Student: The target is M-phase inducer phosphatase from Thelonectria olida, and the binder is a nanobody. Numbering runs straight along each chain.
Target sequence: MGDESQSKTIGLIPDRAGSGNPILPHFIKPGEAIPRITKETLAGVLRGSDSALLGQVHIIDCRFRYEYDGGHIDQALNYDDHAQLVDRLFKSPGSGAVLVLHCEYSVCRAPRIAGLVRNYDRGLHADSYPDLTYESVYVLDGGYRDFFASYPSLCSPRGYVEMTDGQNWTAYQRLELDRLKLDRLKDKKKRSRLVWPVDGDTVPPLRLRSEQRDKRPRWS
Starting binder, the first baseline: EVQLVESGGGLVQAGGSLRLSCAASGSTISDNYMRWYRQAPGKQRELVASISSGGSTDYVDSVKGRFTISRDNAENTLYLQMNSLKPEDTAVYYCWDKDPDSFGRNYWGQGTQVTVSS

In silico complex, binder last:
């Protein structure tokens, strides 16, 4: 029976990268390139008296607008599209910024968008590897659902609307199907991968299945 | 260019009241995350009160029930109503502002002195 009952320090004392940018307490989920932070770490930043760190942390809610409007982590910005986020992040970069991305569960949307941001950043610095504009990029483990369950007072409004919320979900499925049809037409020139949201009305997948294999490169 | 100017500080007897103002220029504060901090001589700056973009407020335990943070969108001004003041409330009070729609910098005011005599 070990007697190291408390050697784990729950704190928000960030480390610093070689460039001096903050590094939050984090972990690497197997199979993922972007590190994760816990809800306790983020809540501590939002509630802590370290005003410099609070000003450096930017929360990016990757959920759809109706989810965000139904309740979100205070201070969070809403970007459900990686191209808009990339445009915002890299046209006027913030010095020392720490990015925390999340979606509903942080399983699909936020990890994908975080990876795309990092890939774009790597492309900008291809001649100066390993330099990055945003060294500190994290995914909030558990997403908004888990955060709201534990820290509703750090959310505004204090509410939670699911991606699959009735009328909102049906309207979103229509818009997303239209977007995928448009992207498929554009894709004949750009070799992109189509992604279908899970959970919702059954719509036949686009015919990019294994029996119709293209030689186009894949990334994501 | 965003500027925050605090005012309303001064000398007050214990048990008295003051209302601090933080007038903002160069941006609209209506949806911003804003806070009041204070710094007593020889101490670190500490959080006092917060107001979220949606208007939800939070307070440190030592000021709950005595202090009220609010904002007036028409005047573009943040307020801190301080009642039942104690000598330990003596500090320079600072306004802090962050625009949630921007990856821009946070902003600090210059501070206003509050002195509570016993």
């Amino acid at each position: 029976m070990g007697d190291e009952s408390q050697s784990k320090t729950i704190g928000l004392i960030p480390d610093r990268a070689g460039s001096g940018n903050p590094i939050l307490p984090h972990f690497i989920k197997p199979g993922e390139a972007i590190p994760r932070i816990t809800k306790e770490t983020l809540a501590g930043v939002l509630r802590g008296s370290d005003s410099a760190l609070l000003g450096q942390v930017h929360i990016i809610d990757c959920r759809f607008r109706y989810e965000y409007d139904g309740g979100h982590i205070d201070q969070a910005l809403n970007y459900d599209d990686h191209a808009q986020l990339v445009d915002r992040l890299f046209k006027s970069p913030g010095s020392g910024a720490v990015l925390v991305l999340h979606c509903e569960y942080s399983v699909c949307r936020a990890p994908r968008i975080a990876g795309l941001v990092r890939n774009y950043d790597r492309g900008l610095h291809a001649d100066s590897y390993p330099d990055l504009t945003y060294e500190s990029v994290y995914v909030l483990d558990g997403g908004y659902r888990d955060f709201f369950a534990s820290y509703p007072s750090l959310c505004s409004p204090r509410g939670y609307v699911e991606m699959t919320d009735g009328q909102n979900w049906t309207a979103y499925q229509r818009l997303e199907l239209d977007r995928l049809k448009l992207d498929r037409l554009k894709d004949k020139k750009k070799r992109s991968r189509l992604v279908w949201p899970v959970d919702g009305d059954t719509v036949p997948p686009l015919r990019l299945r294994s029996e119709q294999r293209d030689k186009r490169p894949r990334w994501s | 260019e965003v500027q925050l100017v605090e005012s309303g500080g001064g000398l007050v007897q214990a048990g008295g009241s003051l209302r601090l103002s933080c007038a903002a220029s160069g941006s609209t504060i209506s949806d911003n995350y804003m806070r009041w901090y204070r710094q007593a001589p020889g101490k670190q700056r500490e959080l006092v009160a917060s107001i979220s973009s949606g208007g939800s407020t939070d307070y440190v335990d030592s000021v709950k029930g005595r202090f009220t943070i609010s904002r007036d969108n028409a005047e573009n001004t943040l307020y801190l109503q301080m009642n039942s003041l104690k000598p330990e409330d003596t500090a320079v009070y600072y306004c802090w502002d962050k625009d949630p729609d921007s990856f821009g910098r946070n902003y600090w005011g210059q501070g206003t002195q509050v002195t509570v005599s016993s």

Tutor: Whether a design binds, and how, is computed here from predicted structures; nothing has been measured.

Student: Take W96E with D101I, both in CDR3. In the baseline, Trp96 packs against the target's Leu54, and the backbone of Asp101 hydrogen-bonds to the target's Arg88. What's the likely effect of the pair?

Tutor: Likely a large loss in binding, so the baseline stays. The model finds no placement it trusts for this variant, so there are no new contacts to read. One plausible reason is that Glu96 puts a charge where an aromatic ring sat against a greasy leucine. The two mutations came together, so neither can be blamed alone.

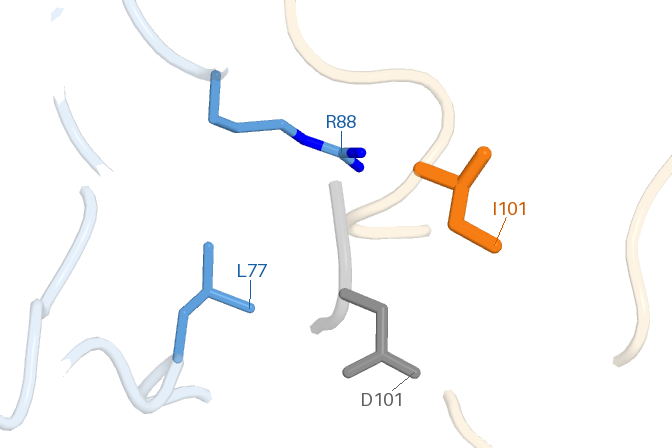
D101I, with the old side chain in gray, the new one in orange and target residues Leu77 and Arg88 in blue, the variant laid onto the earlier design's pose. Throughout, dashed lines are the polar contacts of just the one model drawn; only those that persist from model to model count as bonds in the text.

Student: Next, S52T and S53T in CDR2. Both serines only skim the target's Asp74. Is this double variant a stronger binder?

Tutor: Yes, it is predicted to be stronger, and it becomes the baseline. Thr52 now packs on Asp74. Thr53 does too, and also hydrogen-bonds to it through both backbone and side chain. Threonine keeps serine's hydroxyl and adds a methyl group, which probably helps fill the space beside Asp74. Elsewhere, Tyr37 gains a hydrogen bond to the backbone of the target's Ser49, and Trp96 reaches Ser51 and Gly55.

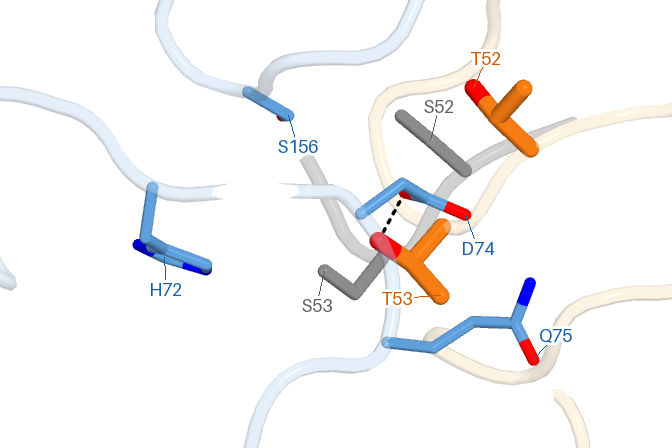
S52T and S53T, with target residues His72, Asp74, Gln75 and Ser156.

Student: Now T53V in CDR2, with F103I and G104A in CDR3. Thr53 has those Asp74 contacts, Phe103 packs among the target's His58, Leu77, Arg88, Leu89 and Leu99, and the backbone of Gly104 hydrogen-bonds to His58. Does this give the binder better predicted affinity than the baseline has?

Tutor: No, much poorer affinity is expected, and the baseline stays. The model can't place this variant with confidence. Valine has no hydroxyl, so it can't repeat threonine's side-chain hydrogen bond, and isoleucine lacks phenylalanine's ring. Either could contribute, but the trio doesn't separate them.

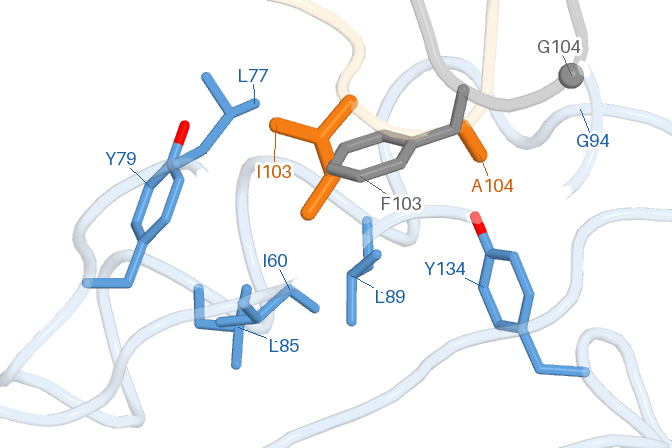
F103I and G104A, with target residues Ile60, Leu77, Tyr79, Leu85, Leu89, Gly94 and Tyr134.

Student: Consider T52S in CDR2 with S102L and R105W in CDR3. Thr52 packs on Asp74, Ser102 sits at the edge of His58 and Arg88, and Arg105 is only marginally near the target's Gly55. After these mutations, does binding to the target go down?

Tutor: No, it is predicted to go up instead, and this variant is the new baseline. Yet the listed contacts hardly show why: Ser52 falls back to skimming Asp74, while Leu102 and Trp105 make only the same slight approaches as the residues they replace. The gain belongs to the trio, and its cause is open.

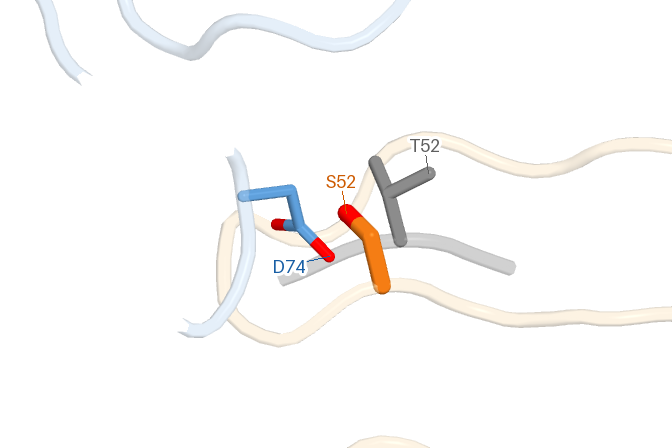
T52S, with target residue Asp74.

Student: P100A and D101E, both in CDR3. Pro100 packs on the target's Gln75 and its backbone hydrogen-bonds to His58. Asp101 packs on Leu77, forms a salt bridge with Arg88 and hydrogen-bonds to it through its backbone. What's the likely effect?

Tutor: Likely a gain in binding, so this becomes the baseline. That is surprising locally, since Ala100 and Glu101 each keep only a slight approach to Leu77. But the predicted pose shifts: Leu102 now packs on His58, Thr53 on Asp74 and Tyr37 on Ser49, while Trp96 and Lys98 give up some packing. Perhaps the new pose suits the rest of the loop better, though the contacts don't prove it.

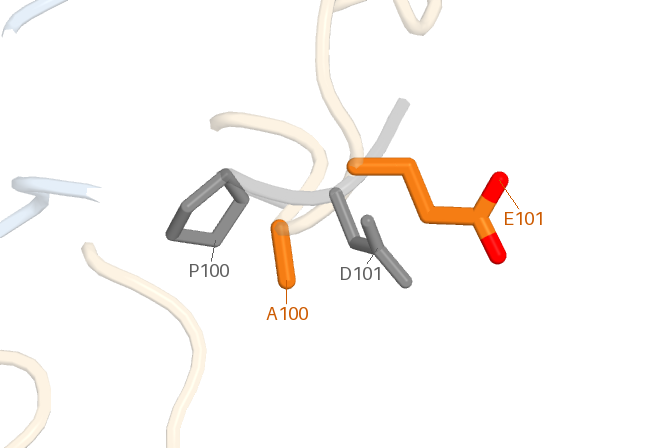
P100A and D101E, with the old binder laid onto the new pose and no target residue close enough to be drawn.

Student: Y33L in CDR1, with F103E and G104Q in CDR3. Tyr33 packs on the target's Leu54 and Gln75. Phe103 now packs on His58, Arg88, Leu89, Pro93, Gly94, Ala97, Leu99 and Tyr134, while Gly104 has no steady contact. Is this variant a stronger binder?

Tutor: No, it's predicted to be a much weaker binder, and the baseline stays. No trustworthy pose emerges. Glu103 would bring a charge into a largely hydrophobic pocket, a likely problem, though Y33L and G104Q may share the blame.

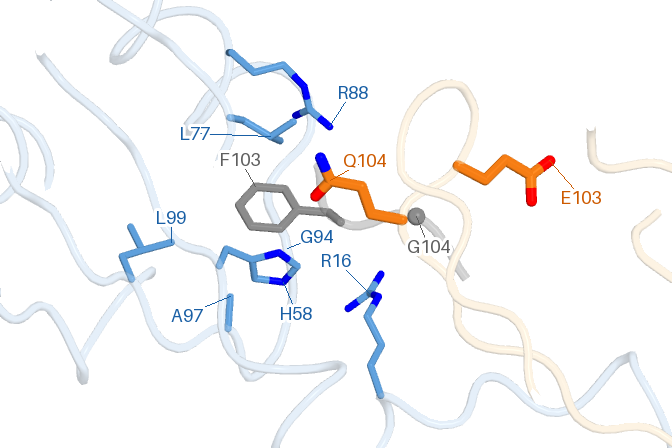
F103E and G104Q, with target residues Arg16, His58, Leu77, Arg88, Gly94, Ala97 and Leu99, the variant laid onto the earlier design's pose.

Student: T53L and S56T in CDR2, with L102T in CDR3. Thr53 holds Asp74 by packing and hydrogen bonds and also packs on Gln75. Ser56 skims the target's Arg158. Leu102 packs on His58, Leu77, Tyr79 and Arg88, with a backbone hydrogen bond to Arg88. Does this give better predicted affinity than the baseline?

Tutor: No, far poorer affinity, so the baseline stays. Again the model has no confident placement. Leu53 loses the hydroxyl that bonds to Asp74, and Thr102 is smaller and more polar than the leucine it replaces. Both are reasonable suspects, but the variant doesn't isolate either.

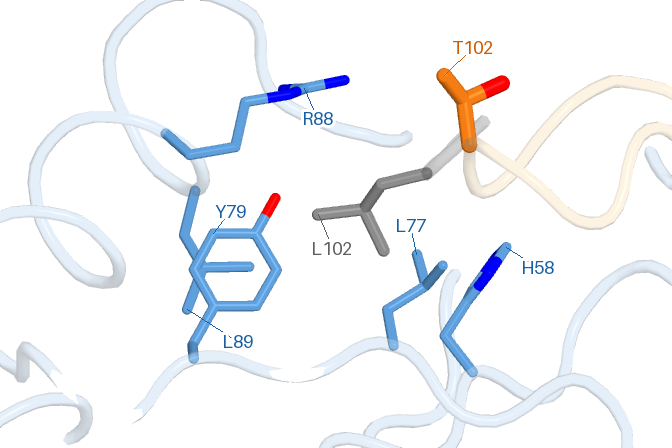
L102T, with target residues His58, Leu77, Tyr79, Arg88 and Leu89, the variant laid onto the earlier design's pose.

Student: R35M in CDR1 with G54Y in CDR2. The side chain of Arg35 hydrogen-bonds to the backbone of the target's Leu46 and Gly48. Gly54 lies at the margin of Asp74 and Ser156. After these two mutations, is binding going down?

Tutor: Yes, it is predicted to go down sharply, and the baseline stays. The pose is not resolved with confidence. Methionine can't replace arginine's side-chain hydrogen bonds, which probably matters, but the much bulkier Tyr54 could hurt as well.

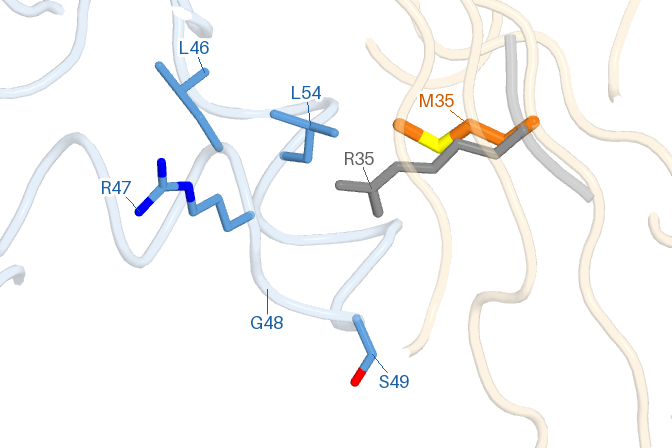
R35M, with target residues Leu46, Arg47, Gly48, Ser49 and Leu54, the variant laid onto the earlier design's pose.

Student: L102H and N106L, both in CDR3. Leu102 has the packing and backbone bond just described, and Asn106 shares a backbone-to-backbone hydrogen bond with the target's Asp15. What's the likely effect?

Tutor: Likely a large loss in binding; the baseline is unchanged. No reliable pose comes out. Histidine is more polar than leucine, so it may suit the packing around Leu77 and Tyr79 less well. N106L could also contribute, and the pair leaves that unsettled.

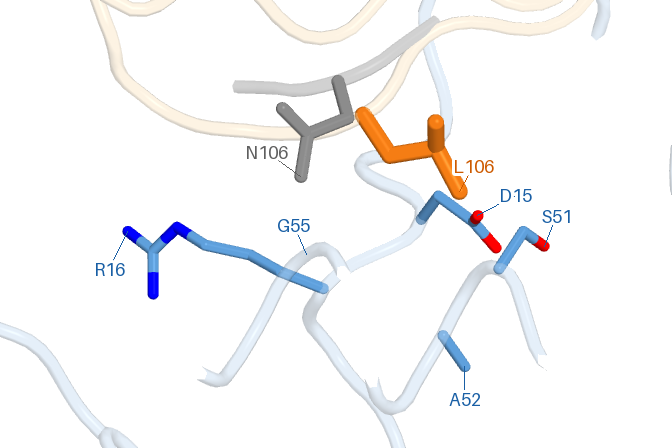
N106L, with target residues Asp15, Arg16, Ser51, Ala52 and Gly55, the variant laid onto the earlier design's pose.

Student: A100P and W105P, again in CDR3. Ala100 only approaches Leu77, while Trp105 packs on the target's Pro14. Is this variant a stronger binder?

Tutor: No, it's a far weaker binder by prediction, and the baseline stays. Pro100 still approaches Leu77, but Pro105 has no steady contact. The pose shifts, and hydrogen bonds from Tyr37 to Ser49 and from Thr53 to Asp74 disappear. Proline lacks tryptophan's broad ring system, which likely explains the lost packing on Pro14; the wider damage can't be pinned on one mutation.

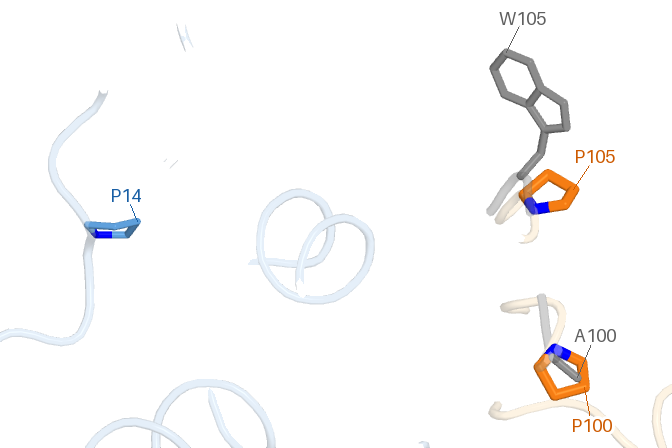
A100P and W105P, with target residue Pro14.

Student: Y33K in CDR1, T53F in CDR2 and L102F in CDR3. Tyr33 packs on Leu54 and Gln75, Thr53 holds Asp74, and Leu102 fills its place by His58, Leu77, Tyr79 and Arg88. Does this give better predicted affinity than the baseline?

Tutor: No, much poorer affinity, and the baseline stays. The model settles on no confident pose. Phe53 has no hydroxyl for Asp74, which is one likely cost, but three changes at once leave the main culprit unknown.

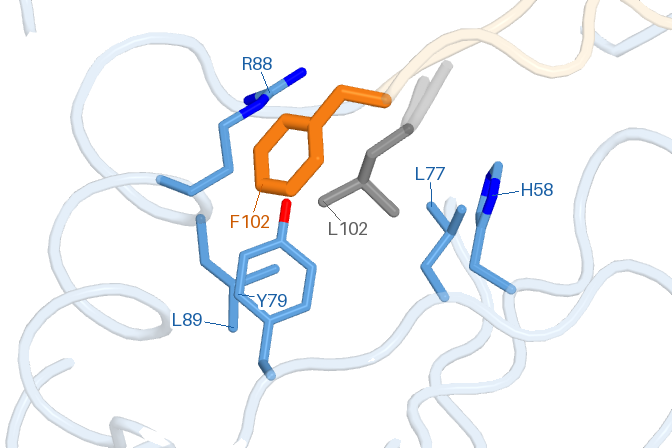
L102F, with target residues His58, Leu77, Tyr79, Arg88 and Leu89, the variant laid onto the earlier design's pose.

Student: Y33P in CDR1 with A100Y in CDR3. Tyr33 has the same packing on Leu54 and Gln75, and Ala100 just approaches Leu77. After these mutations, does binding to the target drop?

Tutor: Yes, a large drop is predicted, so the baseline stays. There is no dependable pose to inspect. Proline lacks tyrosine's aromatic ring, so the packing at position 33 probably suffers, but the large Tyr100 may be equally to blame.

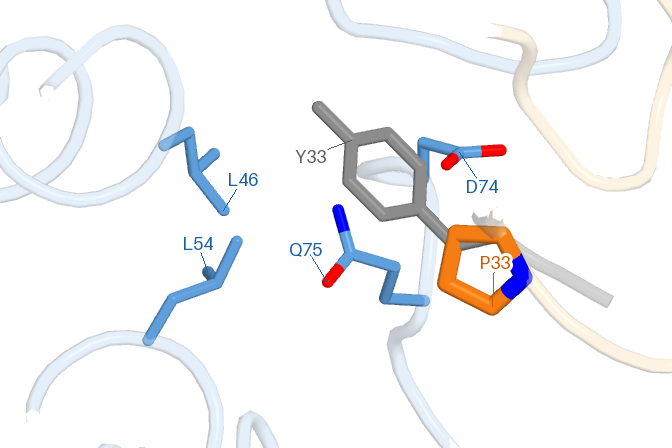
Y33P, with target residues Leu46, Leu54, Asp74 and Gln75, the variant laid onto the earlier design's pose.

Student: S52R in CDR2 with F103M in CDR3. Ser52 skims Asp74 and Ser156, and Phe103 sits in its broad pocket from His58 to Tyr134. What's the likely effect?

Tutor: Likely a large loss in binding, with the baseline kept. Arg52 does form a salt bridge with Asp74 and packs on it and on the target's Leu154. But the pose shifts, Thr53 loses its hold on Asp74, and Met103 keeps only His58, Arg88, Ala97 and Tyr134. So the new salt bridge doesn't appear to make up for what goes missing, whichever mutation causes it.

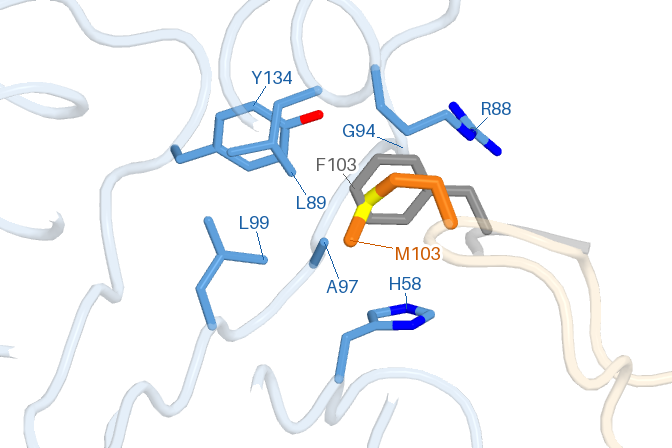
F103M, with target residues His58, Arg88, Leu89, Gly94, Ala97, Leu99 and Tyr134.

Student: W96Y, L102F and Y107E, all in CDR3. Trp96 hydrogen-bonds to Asp15 and packs on Asp15, Ser51 and Leu54. Leu102 has its usual contacts, and Tyr107 packs on the target's Leu12. Is this variant a stronger binder?

Tutor: No, it's predicted to be a much weaker one, and the baseline stays. The model offers no confident pose. A charged Glu107 is a poor match for Leu12, so it may contribute, but the three effects can't be separated.

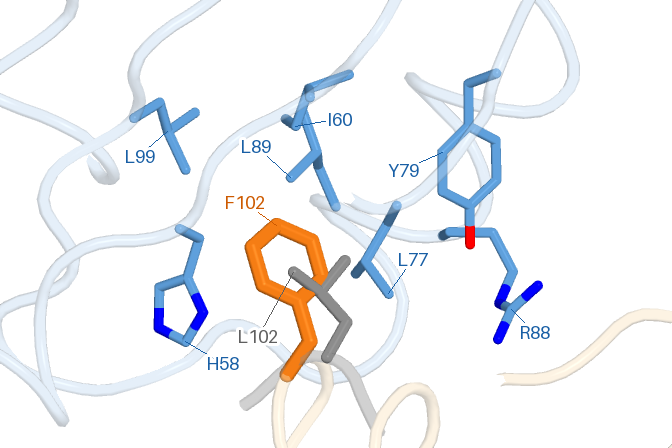
L102F, with target residues His58, Ile60, Leu77, Tyr79, Arg88, Leu89 and Leu99.

Student: L102F with G104N, both in CDR3. Leu102 packs on His58, Leu77, Tyr79 and Arg88, and Gly104 touches nothing steadily. Does this give better predicted affinity than the baseline?

Tutor: No, far poorer affinity, and the baseline stays. This time the contacts can be read. Phe102 merely grazes Arg88, and Asn104 packs on Gly94. The pose shifts, and Phe103 gains Leu77 but loses Pro93, Gly94 and Ala97. Phenylalanine is bulkier than leucine and may not fit the same space, though G104N could also drive the shift.

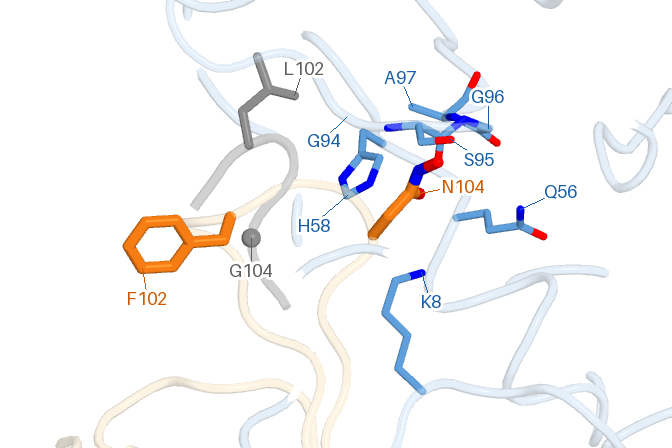
L102F and G104N, with target residues Lys8, Gln56, His58, Gly94, Ser95, Gly96 and Ala97, the old binder laid onto the new pose.

Student: Y33F in CDR1 with F103P in CDR3. Tyr33 packs on Leu54 and Gln75, and Phe103 occupies its pocket. After these mutations, is binding going down?

Tutor: Yes, strongly, according to the prediction, so the baseline stays. Phe33 keeps both packing contacts, but Pro103 retains only Pro93 and Gly94. Losing the ring at 103 is the likelier cause, although the pair doesn't prove it. New contacts, including a salt bridge from Glu101 to Arg88, evidently don't compensate.

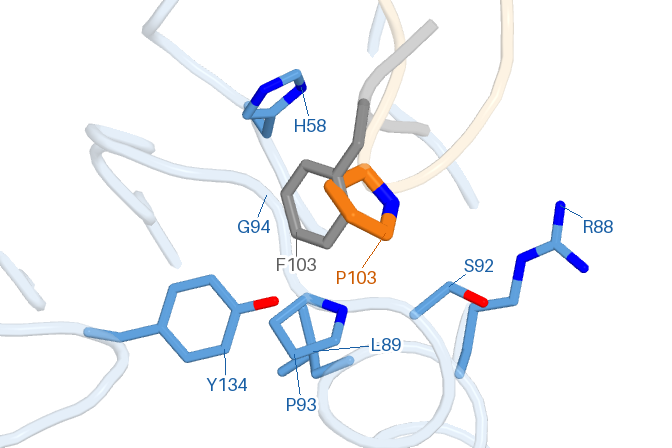
F103P, with target residues His58, Arg88, Leu89, Ser92, Pro93, Gly94 and Tyr134.

Student: Which design is best overall?

Tutor: The one that gained P100A and D101E. Relative to the start it carries S53T, P100A, D101E, S102L and R105W, with position 52 back to serine, and it is predicted to bind far better.
Best binder: EVQLVESGGGLVQAGGSLRLSCAASGSTISDNYMRWYRQAPGKQRELVASISTGGSTDYVDSVKGRFTISRDNAENTLYLQMNSLKPEDTAVYYCWDKDAELFGWNYWGQGTQVTVSS

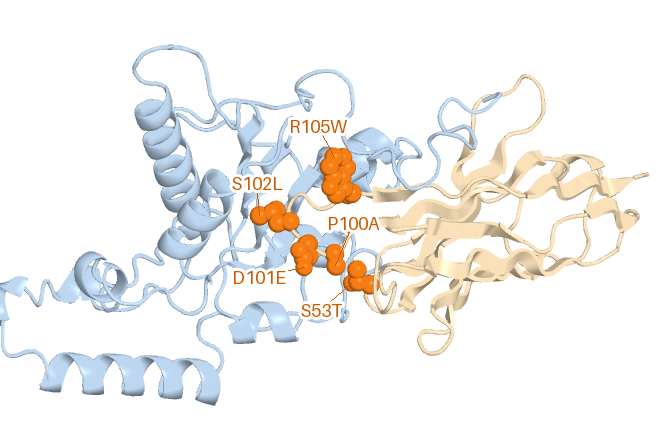
The whole final complex, with the target in pale blue, the binder in pale orange and the side chains that differ from the start as orange spheres.

Student: What does this target want from a binder?

Tutor: The predictions favor a large aromatic at 103, in the pocket lined by His58, Arg88, Leu89, Pro93, Gly94, Ala97, Leu99 and Tyr134. Isoleucine, glutamate, methionine and proline all appear in losing variants there. Beside it, position 102 favors leucine; threonine, histidine and phenylalanine all fare badly, always in company.

At 53, threonine suits Asp74 because it offers both a hydroxyl and some bulk; valine, leucine and phenylalanine lack the hydroxyl. Arg35 is worth keeping for its hydrogen bonds to the target's backbone, and Trp96 for Asp15, Ser51 and Leu54. Tyr33 packs on Leu54 and Gln75; phenylalanine can keep that packing, but no replacement there has been tested alone. Trp105 and Tyr107 add packing on Pro14 and Leu12.

What to avoid, then, is charge at 96, 103 or 107, proline at 105, and trading the Thr53 contacts for a single new salt bridge. Most of these lessons come from combined mutations, so each is a lead to test one change at a time.